A binder to this site on the Hymenobacter head-tail connector protein has to cover exposed leucine, isoleucine and phenylalanine side chains while accommodating the polar and charged groups among and around them. Burying the greasy parts is generally favorable, but a polar group that loses its water needs a new hydrogen-bond partner.

Target sequence: MPLPITLADAKAQCRIPDRDTAEDALLQSYLVVAGAVFEKLSKRSFDATGDEALTAGELAIAGQWLLLMVAHLYDTRQPVITDVRAVSVEVPKTLDFLMDLIRVPSL

Starting minibinder, 80 residues: SDFPEGYREFLEENKDVPNLQNSATVGAFYLKERIKDPERAEEIERRFFRVAAEIAEEGEENLDRHIDALVEVARDAASN

This is the structural model for those sequences.
Amino acid sequence: MPLPITLADAKAQCRIPDRDTAEDALLQSYLVVAGAVFEKLSKRSFDATGDEALTAGELAIAGQWLLLMVAHLYDTRQPVITDVRAVSVEVPKTLDFLMDLIRVPSL
Amino acid sequence: SDFPEGYREFLEENKDVPNLQNSATVGAFYLKERIKDPERAEEIERRFFRVAAEIAEEGEENLDRHIDALVEVARDAASN
């Protein structure tokens, strides 16, 4: 399943005009990283089906989390990441509110 | 539930037009799933989106007032 936000949404969050495509590849890589970090921290998957799938409300929460996270990566000019397992990405504490609404405790 | 208080803190920490508009959507969808009466759930949802429309119209002015409005709707949704 695709992420609940698009490249255009991410560009708007970062105040980048739609016609300015110079950093599209970089922002796309940030979306991938943000999505991977979200799934790791939440113990939820965008690919889940049935009872484990994110509800419409949970997708809205995840969408806001992703937008704020992508903007954070962009503001700090994080390098492009080729192995998400090796990444130690600092997640802003303000995002804990959103994460706490959907997090499944670790087993 | 401490949702209204945590919501206020989050809104204060992320006080700009895009975040407040997105947060109205978050509030609406999160809280309406916790309301058993469908008519009340729809009213709460309409109230959140009415605030979002006001934010869009006014822009960066009166963000403190918009935060108060969003939190008020959240508190009403949390009370029976």

All structures, and all judgments of whether a swap raised, lowered or preserved binding, were computed rather than measured. The starting binder faced the largely helical site with its helices 1 and 2. A script chose the swaps, making each mutant from the parent, the best design up to that point.

## Mutant 1: A78→V

Binder A78, in helix 4, had no consistent contact with the target. Swapping it for valine was predicted to stabilize the complex, and the mutant became the parent. Valine found no consistent partner in this model either, so the contacts did not explain the gain.

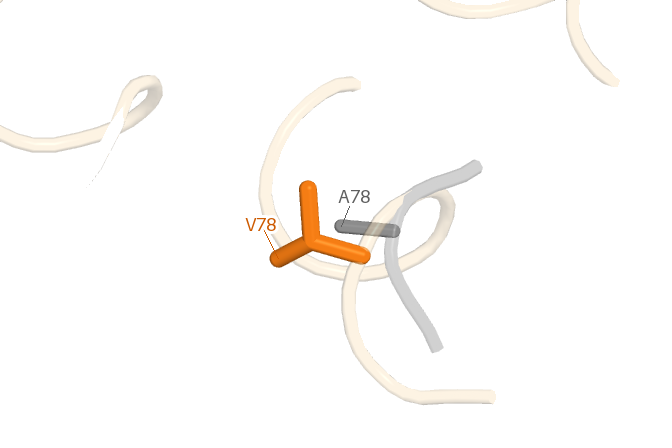
A78→V, with no target residue near enough to draw; close-ups show the old side chain in gray, the new one in orange and any target residues in blue. In every panel, a dashed line is a polar contact in that particular model; the description keeps to bonds found in a majority of the models.

## Mutant 2: S23→A

This swap removed the hydroxyl of binder S23, a helix 2 residue hydrogen-bonded to target Q64. The modelled interaction got much weaker. Alanine only grazed Q64, and since a methyl group cannot hydrogen-bond, the glutamine's amide was probably left less well satisfied.

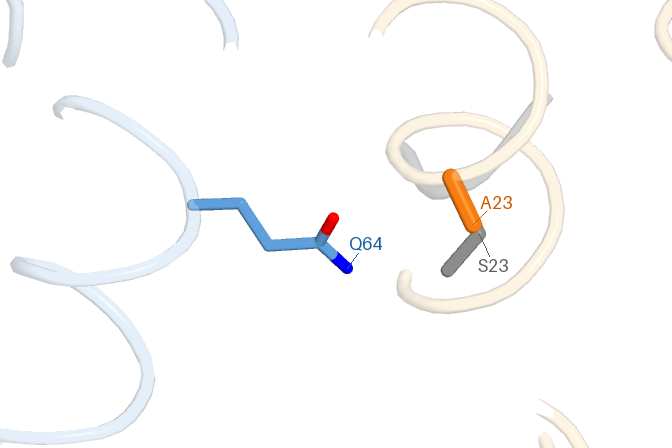
S23→A beside target Q64.

## Mutant 3: F10→K

Binder F10, in helix 1, lay against target Q64, L68, F97 and L98. With lysine there, the design was a far poorer predicted binder. The model could not place it reliably on the target, so no new contacts could be assigned. The likely cost was trading a broad nonpolar ring for a charge in mostly greasy surroundings.

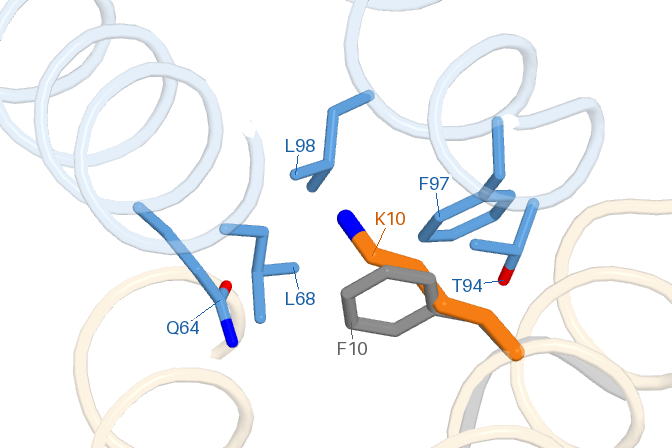
F10→K laid onto the parent's pose, with target Q64, L68, T94, F97 and L98.

## Mutant 4: F10→I

Isoleucine, a branched hydrophobic residue, replaced the same binder ring next to target Q64, L68, F97 and L98. The predicted effect was strongly negative, and again no trustworthy arrangement of the complex emerged. Hydrophobicity alone was apparently insufficient, perhaps because isoleucine lacks the reach and flat face of phenylalanine.

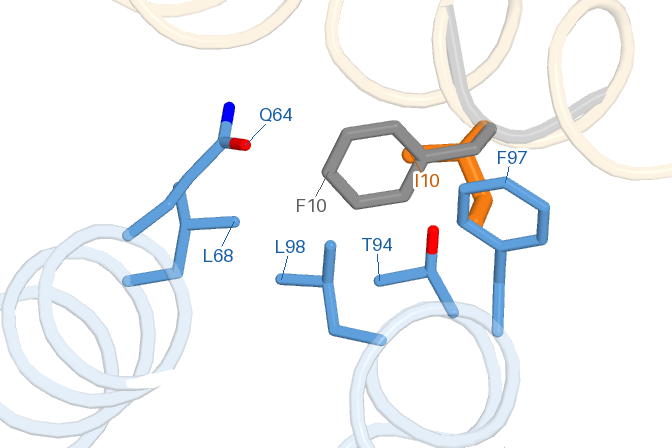
F10→I superimposed on the parent's pose, with target Q64, L68, T94, F97 and L98.

## Mutant 5: F3→E

Near the start of helix 1, binder F3 rested on target F97 and L101. Glutamate in its place was predicted to destabilize the complex severely. The binding geometry became uncertain, but a plausible reason is that a carboxylate is costly to strip of water, and those nonpolar target side chains offer it nothing in return.

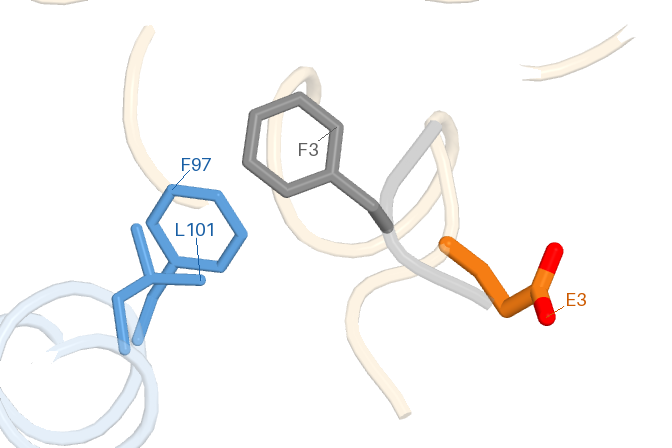
F3→E with target F97 and L101.

## Mutant 6: V26→P

Proline was introduced in the middle of helix 2, where binder V26 met target I61 and Q64. The modelled interaction weakened greatly, and the mutant had no dependable placement on the target. Proline lacks the backbone NH that a helix uses for hydrogen bonding, so it may have distorted helix 2 as well as spoiling the valine's fit.

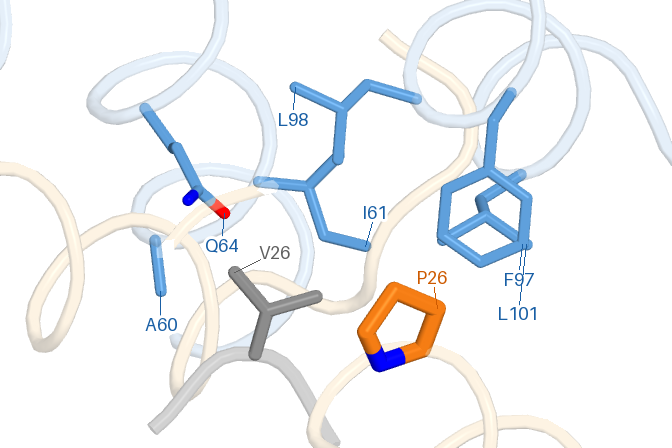
V26→P laid onto the parent's pose, with target A60, I61, Q64, F97, L98 and L101.

## Mutant 7: R34→E

Binder R34, in helix 2, made only glancing contact with S106 and L107 at the end of the target chain. Reversing its charge gave a much poorer predicted binder. Glutamate had no persistent target contact, and the loss of so light a touch hardly explained the size of the effect. Repulsion from nearby acidic groups, on the target or within the binder, was one possibility.

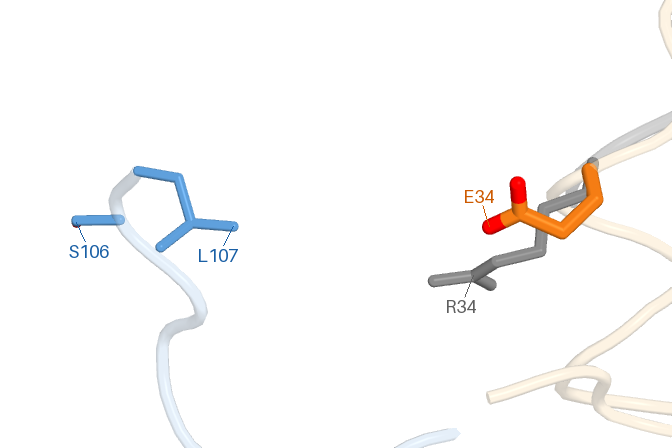
R34→E with target S106 and L107.

## Mutant 8: Y30→N

Binder Y30, in helix 2, covered target I61 and L101. The swap to small, polar asparagine had a large negative predicted effect. Asparagine touched target G57 and I61 and hydrogen-bonded to the G57 backbone, but no longer reached L101. The new bond apparently could not repay the loss of the ring's broad surface.

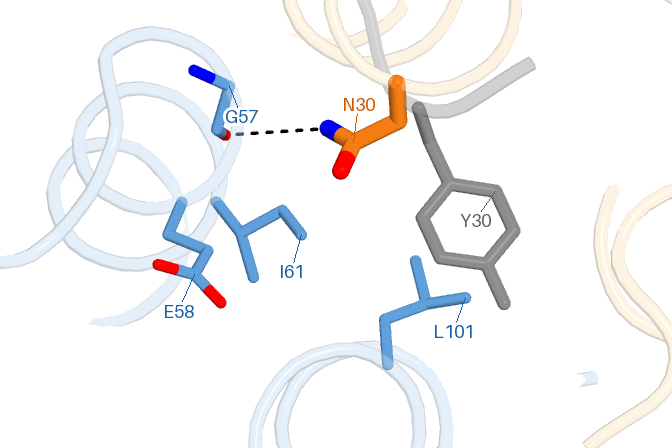
Y30→N among target G57, E58, I61 and L101.

## Mutant 9: S23→P

Proline took the place of binder S23, the helix 2 serine bonded to target Q64. This was predicted to destabilize the complex greatly. Proline only brushed Q64, which also lost its packing with binder F10 and N22 and its hydrogen bond to the backbone of binder N19. New contacts formed between binder P18 and target R15 and between binder V26 and target L98, along with a hydrogen bond from binder E33 to target T55. They seemed a poor exchange for the serine's bond and the network around Q64.

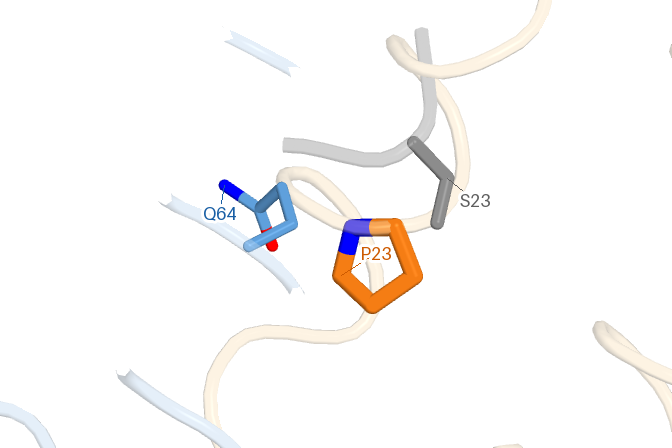
S23→P beside target Q64.

## Mutant 10: Y7→F

Binder Y7, in helix 1, leaned against target F97, and this swap removed only its hydroxyl. The modelled interaction was essentially unchanged, and the parent was retained. Phenylalanine kept the contact with F97, suggesting that the ring did the useful work.

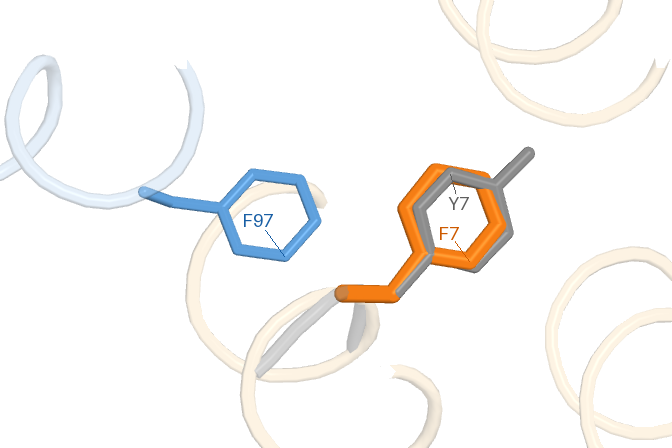
Y7→F beside target F97.

## Mutant 11: E13→L

In helix 1, binder E13 both lay against target T94 and hydrogen-bonded to it. The leucine mutant was a poorer predicted binder. Leucine scarcely reached T94, and neighboring binder N14 also lost its hydrogen bond to that threonine. This edge of the site appeared to prefer a polar partner.

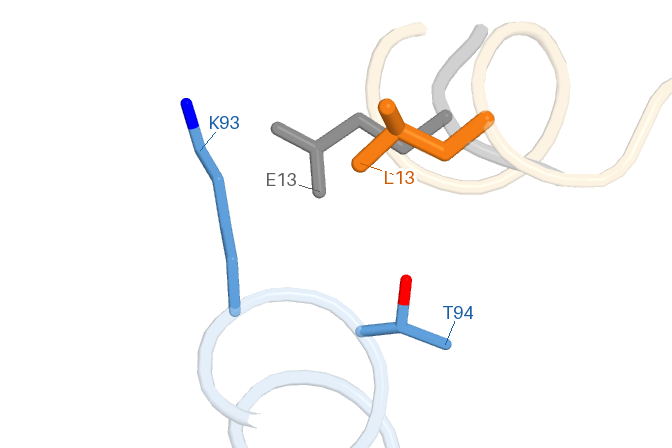
E13→L with target K93 and T94.

## Mutant 12: G6→R

Binder G6, in helix 1, had only marginal contact with target F97. With arginine there, the modelled interaction got stronger, and the swap joined A78→V in the parent. Arginine lay along target F97 and D100 and formed a salt bridge with D100. It probably suited this boundary because its hydrocarbon stem could cover the ring while its charged tip reached the acid. Replacing glycine may also have steadied the helix.

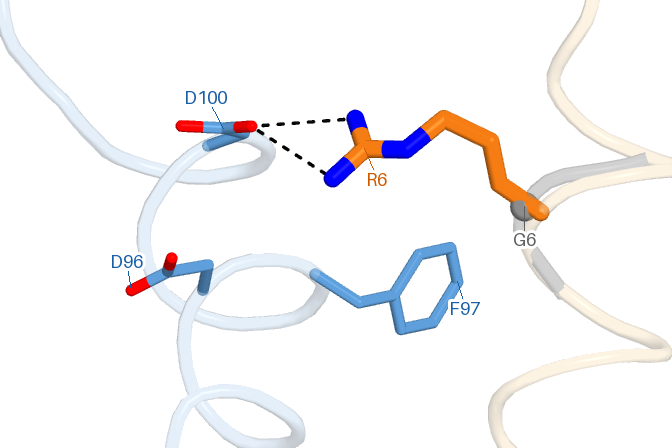
G6→R with target D96, F97 and D100.

## Mutant 13: F10→Y

This swap added a hydroxyl to binder F10, the ring seated among target Q64, L68, F97 and L98. The predicted effect was sharply negative. Tyrosine kept the contacts with L68, F97 and L98 and hydrogen-bonded to Q64. Binder N22 also gained a bond to Q64, and binder V26 reached target L98, but binder S23 and the backbone of binder N19 lost their bonds to Q64. The hydroxyl seemed to force a less favorable polar arrangement. Together with the lysine and isoleucine results, this pointed to a pocket suited to an unsubstituted ring.

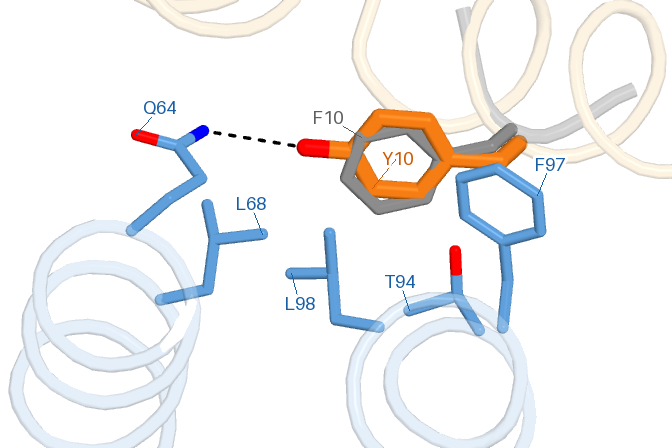
F10→Y among target Q64, L68, T94, F97 and L98.

## Mutant 14: V26→I

Binder V26, set against target I61 and Q64, was enlarged by one carbon. The swap was predicted to destabilize the complex, though less than proline had. Isoleucine touched the same residues, so the contacts gave no clear explanation. The space may simply have fitted valine too closely to admit more bulk.

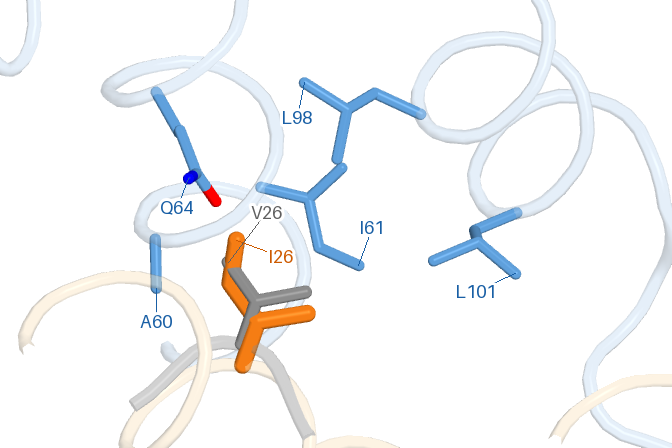
V26→I with target A60, I61, Q64, L98 and L101.

## Mutant 15: Y30→M

Methionine replaced binder Y30 over target I61 and L101. The modelled interaction got weaker. Methionine still reached both residues, which may be why it cost less than asparagine, but a slim, flexible chain probably covered them less effectively than a rigid ring.

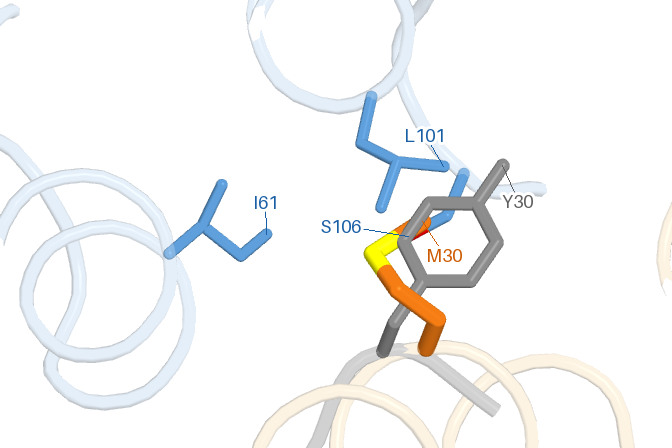
Y30→M with target I61, L101 and S106.

## Mutant 16: Y7→R

Binder Y7, the helix 1 ring adjoining target F97, was swapped for arginine. The result was a far poorer predicted binder, whose position on the target could not be established. Since phenylalanine had been tolerated, the likely problem was losing the ring and bringing a charge onto the hydrophobic patch. Arginine's benefit at binder position 6 did not extend to the next residue.

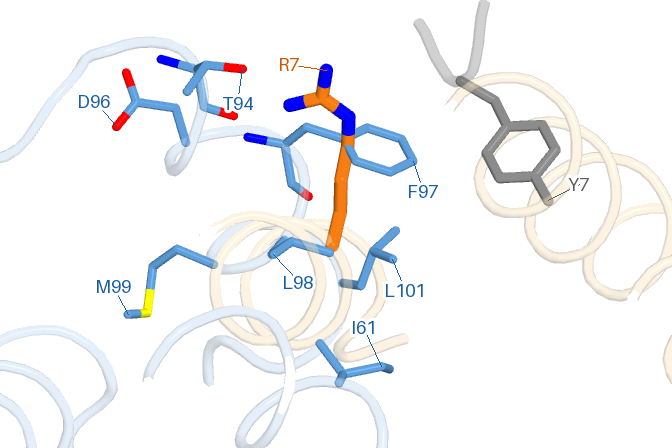
Y7→R laid onto the parent's pose, with target I61, T94, D96, F97, L98, M99 and L101.

## Mutant 17: E13→L

Leucine again replaced binder E13, the hydrogen-bond partner of target T94, this time in the parent carrying G6→R. The predicted effect was negative, as before. Here leucine sat against T94 and no loss of a bond from binder N14 was seen. The glutamate's own missing hydrogen bond was therefore the likelier cause in both mutants.

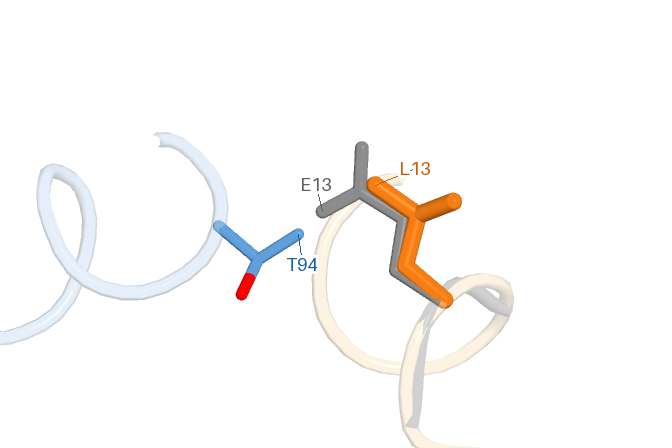
E13→L beside target T94.

## Mutant 18: G27→M

Binder G27, in helix 2, had no side chain and no lasting target contact. Methionine there was predicted to stabilize the complex and was carried forward. It reached target F97 and L101, probably filling a gap over the hydrophobic patch, and it also favors a helix more than glycine does.

The surrounding interface adjusted as well. Binder F3, V26 and Y30 gained contacts with target L107, A60 and G57, respectively, while binder F29 lost its packing against target G57. Binder S23 lost its hydrogen bond to target Q64, so that bond was apparently dispensable in this arrangement.

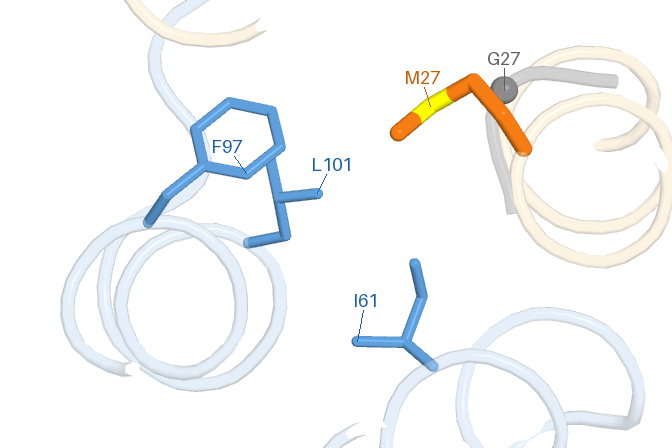
G27→M with target I61, F97 and L101.

## Mutant 19: F29→A

Binder F29, in helix 2, rested on target A60. Trimming it to alanine was neutral for predicted binding, and the parent stayed as it was. Alanine only skimmed target G57 and A60, suggesting that this ring had contributed little despite being at the interface.

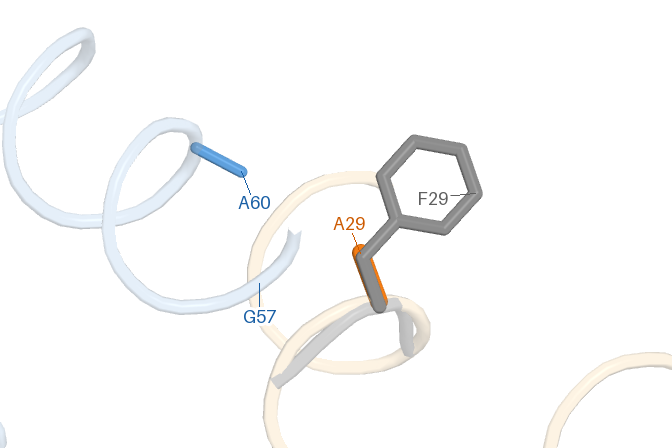
F29→A with target G57 and A60.

## The resulting design

The best design was G6→R/G27→M/A78→V, a far better predicted binder than the start, with a confidently modelled interface.

Final sequence: SDFPERYREFLEENKDVPNLQNSATVMAFYLKERIKDPERAEEIERRFFRVAAEIAEEGEENLDRHIDALVEVARDAVSN

In its model, binder R6 kept the salt bridge to target D100, and binder M27 covered target F97 and L101. Binder V78 now touched target L107, as did binder F3 and R34. That hinted at roles for positions 78 and 34, although the valine's contact had not been evident when it was introduced.

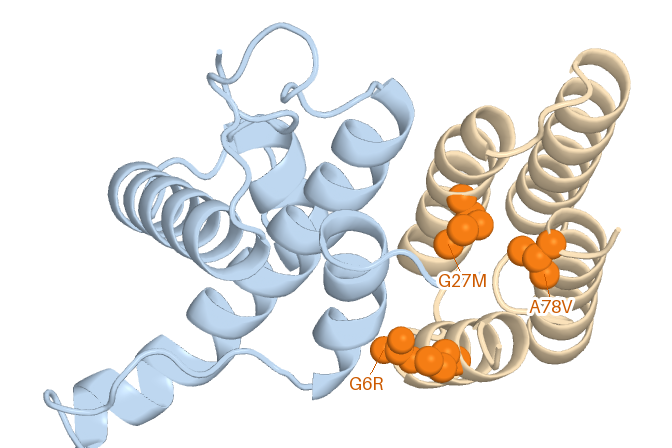
The whole final complex, with the target in pale blue, the binder in pale orange and the side chains that differ from the start as orange spheres.

## What this target wants from a binder

The predictions favored close nonpolar coverage of target I61, L68, F97, L98 and L101. On the binder, that meant phenylalanine at positions 3 and 10, tyrosine or phenylalanine at 7, valine at 26, methionine at 27 and tyrosine at 30. Shape appeared to count alongside hydrophobicity, since even conservative swaps at 10 and 26 weakened predicted binding. Valine was preferred to alanine at 78, while position 29 could do without its ring.

Around that core, the models favored matched polar groups: arginine at binder position 6 for target D100, glutamate at 13 for target T94, and serine at 23, near where binder N19 and N22 met target Q64. Arginine was also much preferred to glutamate at binder position 34.

The predictions argued against charged replacements for the binder's rings at 3, 7 and 10, a hydroxyl on the ring at 10, a small polar residue at 30, nonpolar replacements at 13 and 23, and proline within helix 2. The most readily explained predicted gains came from giving helical glycines side chains that matched the target surface opposite them.